Mutations in a Nanobody Designed Against a Helix-Turn-Helix Regulator

The target was a helix-turn-helix transcriptional regulator from Actinomycetes, possibly a single domain of it: MTLMDTMTRPTLTRRERVVLARLDEEVTLEEIARELYVTRNTVKSQVRSVYRKLGISSRAEAVRAAKGLDLR

The starting binder was a nanobody (VHH) of 120 residues: QVQLQESGGGLVQAGGSLRLSCAASGSIGIIFSMGWYRQAPGKQRELVAAIYGKDVILYANSVKGRFTISRDNAANTVYLQMNSLKPEDTAVYYCNVRLIDLGYRIYQYWGQGTQVTVSS

Co-folded model of the target and the binder:
């Protein structure tokens, strides 16, 4: 059922991919926000959304996921 | 649709070894991660090991040095070699596969689970 499957499946947005690509084990959300010219709250919201969409719960998983997706 | 088939579980004495496998079949797209989670009675499901992309691996701290995850890309199969097993490793082990398409939609699949029981 491709239509129903498409409507319920999460999609990583461009901004989410950009934020995910910047995550590493030691970077702060404030550092990412400065690099991207957005607020820390914006970055925090994007990170929360990425975790939900990928079904992950740790920074270590997120860092590996970014590498596996070959994001810039 | 993707179906996952886990195998290789069972009963083993402490100190022993088991090898789990999980074969993915069906309409296989681009696999961005394959791995293993486990759930013991009364506990939350936890990550054991996963491979992201080609070769980026994460292990739970409790299994590092004892478990090894590997993949056969041609067969869309992931393996977990479990050595030096302890009673604390007793759990149902679930295969997990995440796919991504060109539109960056995420598809997640779980196996039915395979029991691993480690006796003292």

Residues are numbered sequentially along each chain, without an antibody numbering scheme. All structures and changes in binding came from a computer model, and none was measured.

The site on the target comprised a loop from R9 to L12, the helical residue R17, a helix end and turn from K53 to I56, and a helix running from A60 to L69, followed by D70 and L71. The binder's CDR3 lay along the first loop and reached L54, G55 and L69. Its CDR2 and the framework residues Y37 and L47 faced the helix around the target's E61 and R64, while F32 of CDR1 met the target's L54, A65 and L69. Each round was built on the current lead, initially the starting design, and compared with it.

1. With Y104W, in CDR3, the binder ended up with far better predicted binding. The tyrosine had shared a main-chain hydrogen bond with the target's L12 and rested against R17. Tryptophan kept both interactions and also reached the target's leucines L12, L69 and L71, although the binder's F32 lost contact with A65. The larger indole ring probably covered a hydrophobic patch that tyrosine had left open. This variant became the current lead.

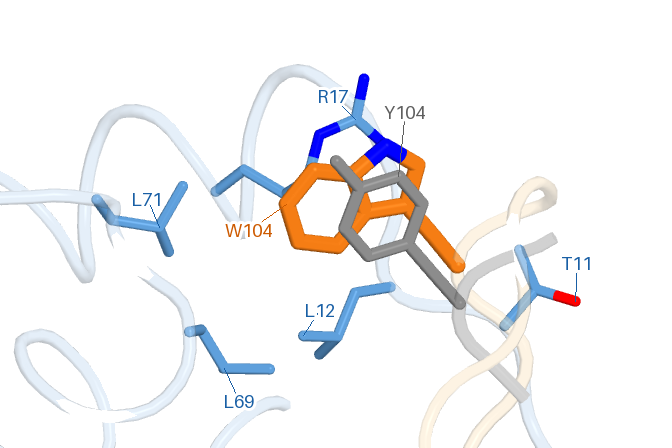
Y104W beside the target's T11, L12, R17, L69 and L71, with the old side chain in gray, the new one in orange and target residues in blue. In every panel, a dashed line is a polar contact in that particular model; the discussion ignores those that don't recur across predictions.

2. If tested, I57A in CDR2 was expected to come out behind the current lead. Isoleucine had only grazed the target's R64. With alanine, the main chain at this position formed a hydrogen bond to R64, and the binder's I106 gained contact with the target's P10. These gains did not explain the decline; the branched side chain may have helped to hold CDR2 in shape. The mutation was dropped.

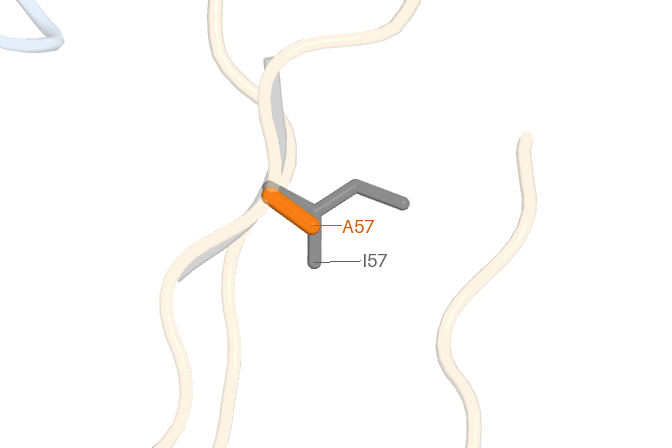
I57A, with no target residue near enough to be drawn.

3. Against the target, L58T in CDR2 made for a far worse binder in the prediction. Leucine had lain across the target's A60, E61 and R64, where a methyl group and the carbon stems of the charged side chains offered a nonpolar surface. Threonine, shorter and more polar, was probably unable to cover it. The variant could not be placed reliably on the target, and L58 was retained.

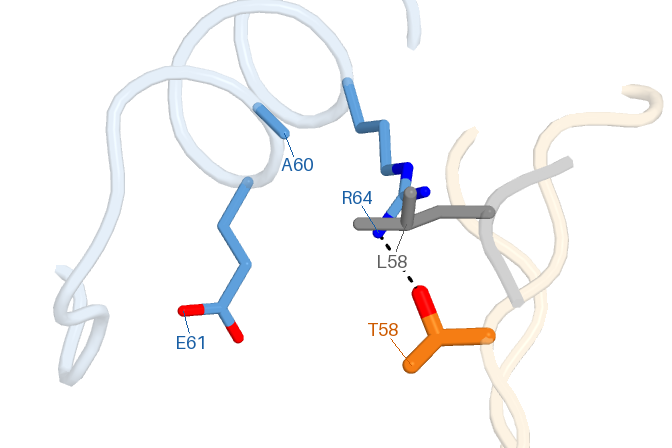
L58T beside the target's A60, E61 and R64.

4. The R98L variant, altered in CDR3, was predicted to show far weaker binding than the current lead. Arginine had donated hydrogen bonds to the main chain of the target's L54 and G55. Carbonyl groups exposed at the end of a helix are good partners for a guanidinium group, whereas a leucine side chain has no donor to offer them. That loss was the likely cause, though no dependable complex emerged to confirm it. R98 stayed.

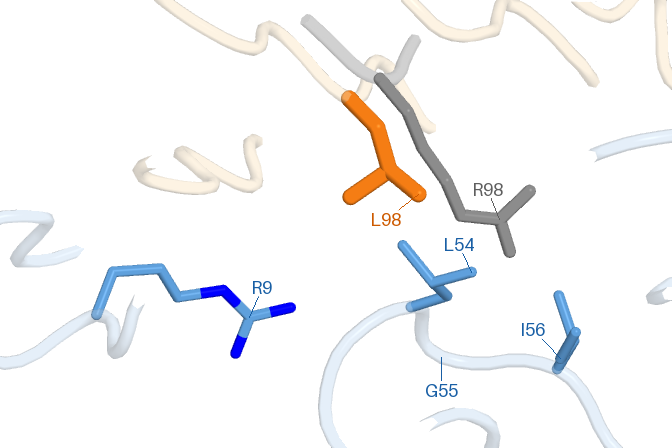
R98L beside the target's R9, L54, G55 and I56.

5. As for Y52A, in CDR2, the modelled binding ended up far worse. The tyrosine ring had rested against the target's R64 and A65, a flat face well suited to an arginine stem and a small helical residue. Reducing it to a methyl group presumably left a gap over the helix. The position of the binder became uncertain, and the mutation was discarded.

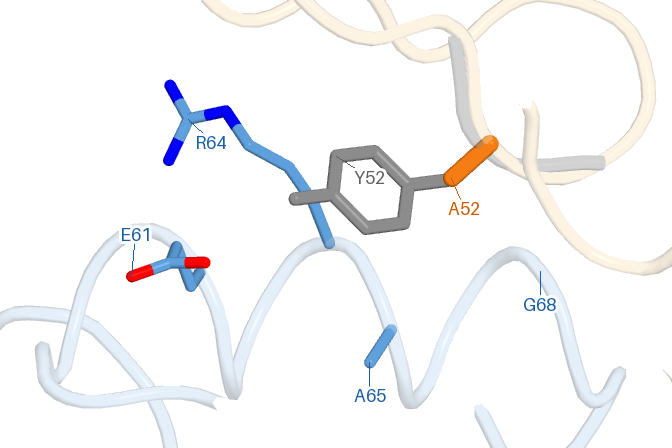
Y52A, laid onto the earlier design's pose, beside the target's E61, R64, A65 and G68.

6. Y52S in CDR2 together with Y109H in CDR3 was expected to fall far behind the current lead if tested. Serine offered a hydroxyl but no ring to cover the target's R64 and A65, while Y109 had only brushed the target's R9. Again the model found no trustworthy arrangement. Loss of the ring at 52 would fit the previous round, but the two effects could not be separated. Neither mutation was kept.

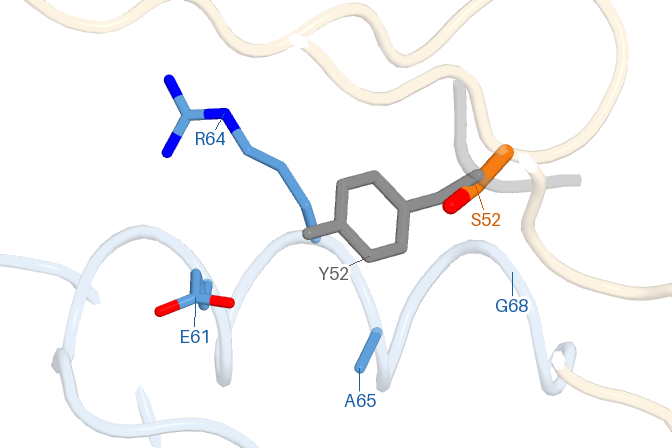
Y52S, laid onto the earlier design's pose, beside the target's E61, R64, A65 and G68.

7. I30R, in CDR1, made for a better predicted binder against the target. Isoleucine had made no lasting contact. Arginine formed a salt bridge with the target's D70, donated a hydrogen bond to the main chain of G68 and lay against L69. Its length and positive charge appeared to suit this helix end, where free carbonyls and an acidic side chain sat close together. The variant, carrying R30 and W104, became the current lead.

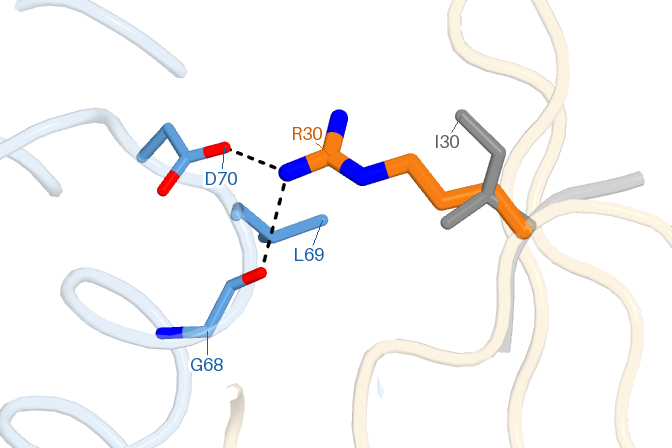
I30R beside the target's G68, L69 and D70.

8. The variant combining L58D in CDR2 with Y107F in CDR3 was computed to bind far more weakly than the current lead. Phenylalanine lay against the target's R9, as tyrosine had. Aspartate stayed against the target's R64 and formed a salt bridge with it, but gave up leucine's contacts with A60 and E61. The new ion pair did not rescue the design, although this round alone could not apportion the loss. Both mutations were set aside.

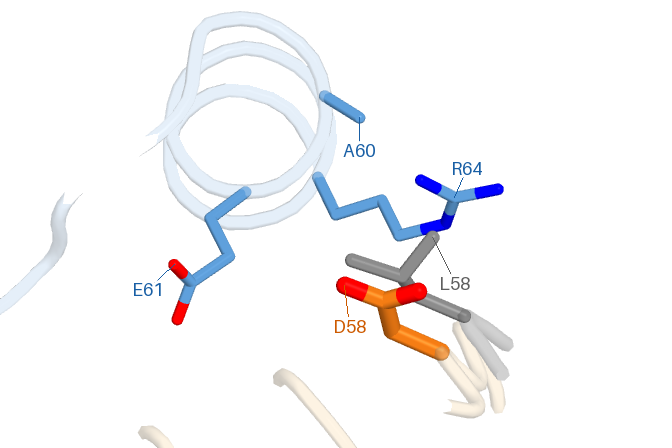
L58D beside the target's A60, E61 and R64.

9. With L58D alone, the binder also ended up far worse in predicted binding. Aspartate again touched only the target's R64, this time without a salt bridge, and the binder's R30 gained a hydrogen bond to the main chain of the target's L69. L58D was thus sufficient for a large decline without Y107F. The probable cause was lost nonpolar cover over the target's A60 and E61, perhaps aggravated by a negative charge near E61. Leucine remained.

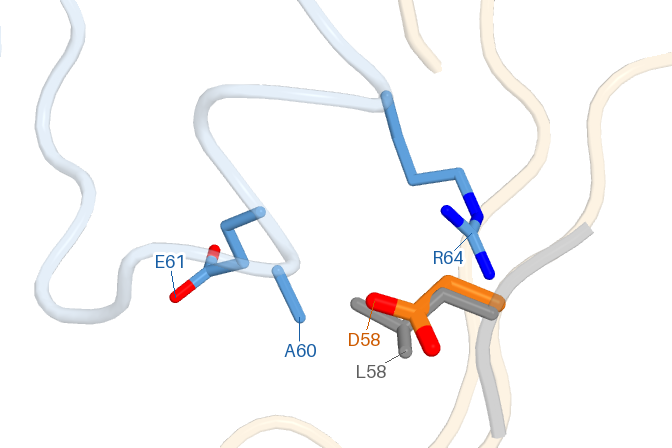
L58D beside the target's A60, E61 and R64.

10. If tested, F32V in CDR1 with I106E in CDR3 was expected to finish far behind the current lead. F32 had covered the target's L54, G68 and L69, while I106 had nestled against L12 and L54 and shared a main-chain hydrogen bond with P10. One mutation shrank a hydrophobic side chain and the other put a charge among leucines, so either could have done harm. No reliable complex was obtained, and both were dropped.

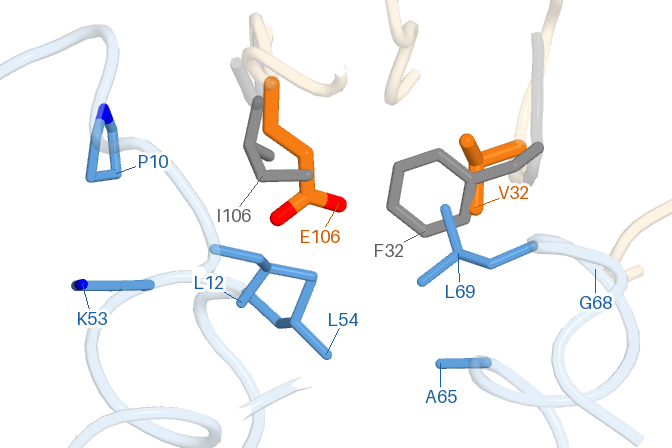
I106E and F32V, laid onto the earlier design's pose, beside the target's P10, L12, K53, L54, A65, G68 and L69.

11. Against the target, I57T in CDR2 with L99A in CDR3 made for an essentially unchanged binder in the model. In the current lead, I57 now formed a main-chain hydrogen bond to the target's R64, and threonine preserved it. Neither residue at 99 engaged the target consistently, and the binder's R30 lost its nonpolar contact with the target's L69. Threonine may have supplied the branching that alanine lacked at 57, though the accompanying mutation left this uncertain. The current lead stood.

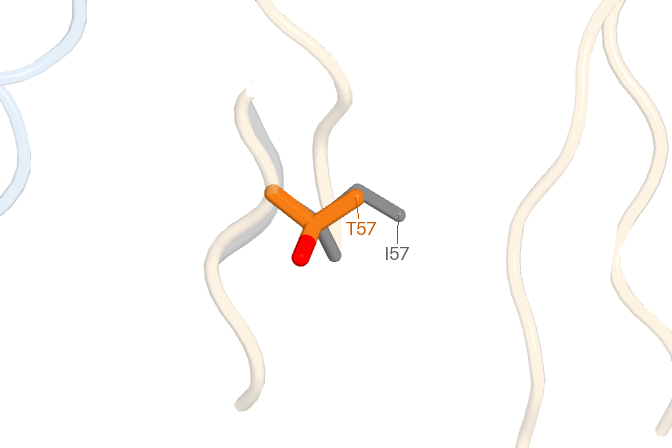
I57T, with no target residue near enough to be drawn.

12. The variant with I100V and Q108M, both in CDR3, was predicted to show stronger binding than the current lead. Valine kept the contact that isoleucine had made with the target's L69. Glutamine had only skimmed the target's L54 and G55, whereas methionine settled against L54. A flexible nonpolar chain plausibly suited that leucine better than an amide did, but neither mutation was tried alone, so the gain belonged to the pair. Both entered the current lead.

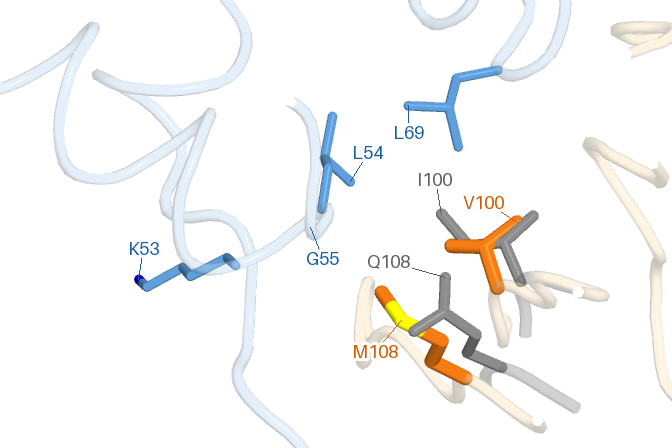
Q108M and I100V beside the target's K53, L54, G55 and L69.

13. As for I106E on its own, in CDR3, predicted binding ended up far worse, and the binder could not be positioned with confidence. Isoleucine had sat against the target's L12 and L54, where a carboxylate would probably shed water without finding a compensating partner. This mutation could have accounted for the decline in round 10, leaving the effect of F32V unknown. I106 was retained.

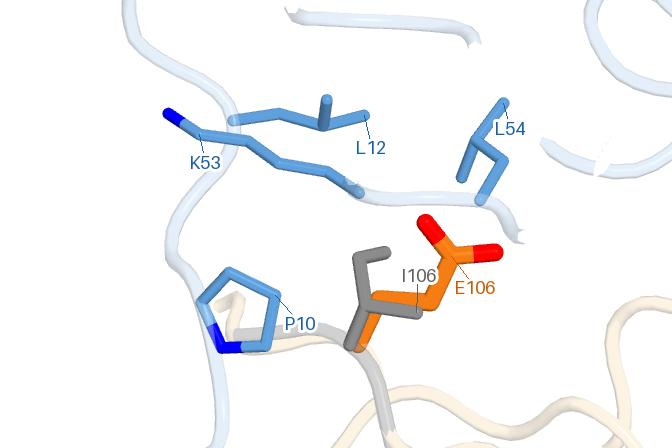
I106E, laid onto the earlier design's pose, beside the target's P10, L12, K53 and L54.

14. I106S, at the same CDR3 position, was expected to come out far behind the current lead if tested. Serine kept the main-chain hydrogen bond with the target's P10 and added bonds from its hydroxyl to the main chain of P10 and K53, but lost the contacts with L12 and L54. The binder's M108 shifted from the target's L54 to G55, and R30 lost its hydrogen bond to G68, while F32 regained A65 and R98 paired with E61. As with glutamate, the likeliest cause was the missing hydrophobic side chain, for which new polar contacts did not compensate. The mutation was discarded.

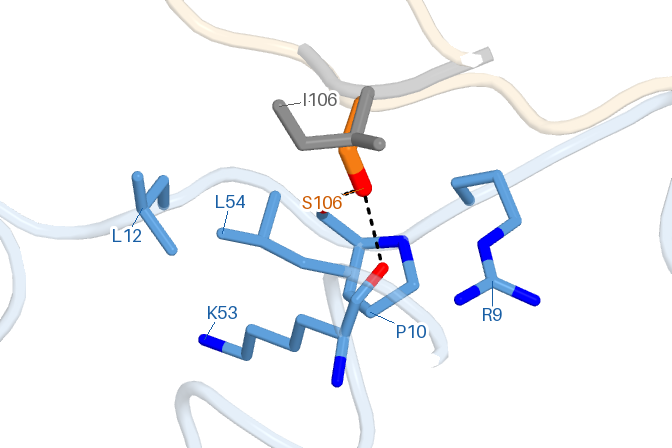
I106S beside the target's R9, P10, L12, K53 and L54.

15. G103S, in CDR3, made for a binder with about the same computed binding to the target. Glycine and serine alike made only glancing contact with the target's T11. The position apparently had room for a small side chain but offered it nothing useful, and the current lead kept its glycine.

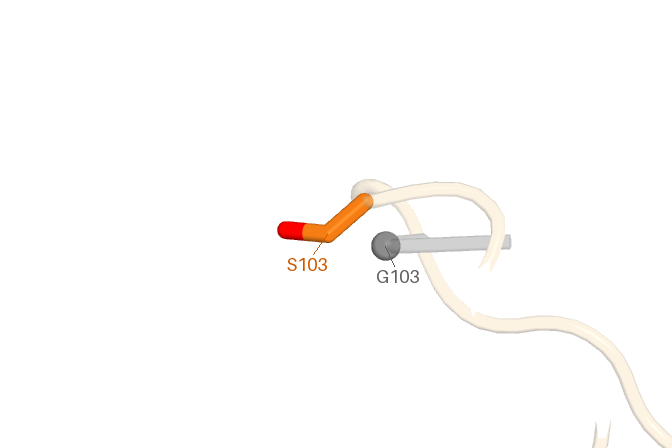
G103S, with no target residue near enough to be drawn.

16. The L58K variant, altered in CDR2, was predicted to show far weaker binding than the current lead. Lysine lost leucine's contacts with the target's A60 and E61 and lay against R64, bringing like charges together. The target's E61 exchanged partners, leaving the binder's Y37 and L47 for Y52 and R98, and the binder's I57 lost its hydrogen bond to R64. Repulsion may have contributed, but threonine and aspartate had also fared badly here, which pointed to the loss of leucine's nonpolar fit as the common cause. L58 stayed.

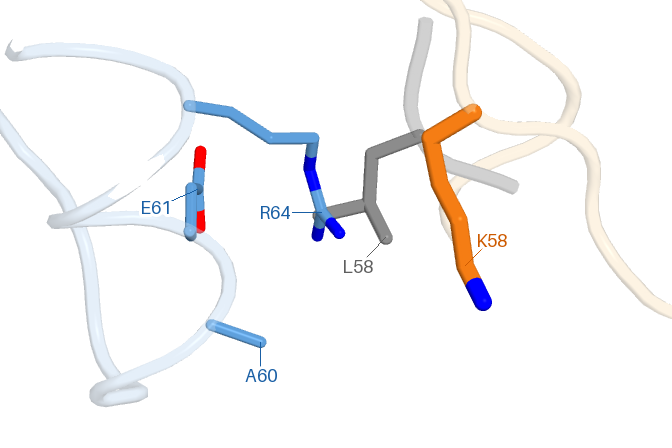
L58K beside the target's A60, E61 and R64.

The best design overall came from round 12 and carried I30R, I100V, Y104W and Q108M. Its interface was modelled with confidence, and its predicted binding was far better than that of the starting design.

Its sequence was: QVQLQESGGGLVQAGGSLRLSCAASGSIGRIFSMGWYRQAPGKQRELVAAIYGKDVILYANSVKGRFTISRDNAANTVYLQMNSLKPEDTAVYYCNVRLVDLGWRIYMYWGQGTQVTVSS

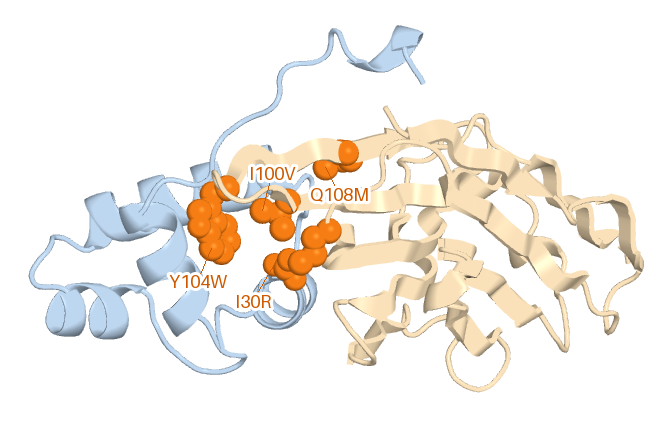
The final complex, with the target in pale blue, the binder in pale orange and the side chains that differ from the start as orange spheres.

For this target, the predictions favored nonpolar cover of the exposed leucines: tryptophan at binder position 104 against the target's L12, L69 and L71, and isoleucine at 106 against L12 and L54, both with main-chain hydrogen bonds to the target's loop. V100 and M108 were favored as a pair, and F32 lay over the same leucine-rich surface, though its contribution was never isolated. Along the target's helix from A60 to A65, the model preferred the binder's aromatic Y52 and aliphatic L58. At the helix ends it favored long, positive hydrogen-bond donors, with the binder's R98 reaching the main chain of L54 and G55, and R30 reaching that of G68 and L69 as well as the side chain of D70.

The predictions argued against small residues at binder position 52, alanine at 57 and a nonpolar replacement at 98. They also disfavored polar or charged side chains at 58 and 106, even when these brought a new salt bridge or new hydrogen bonds.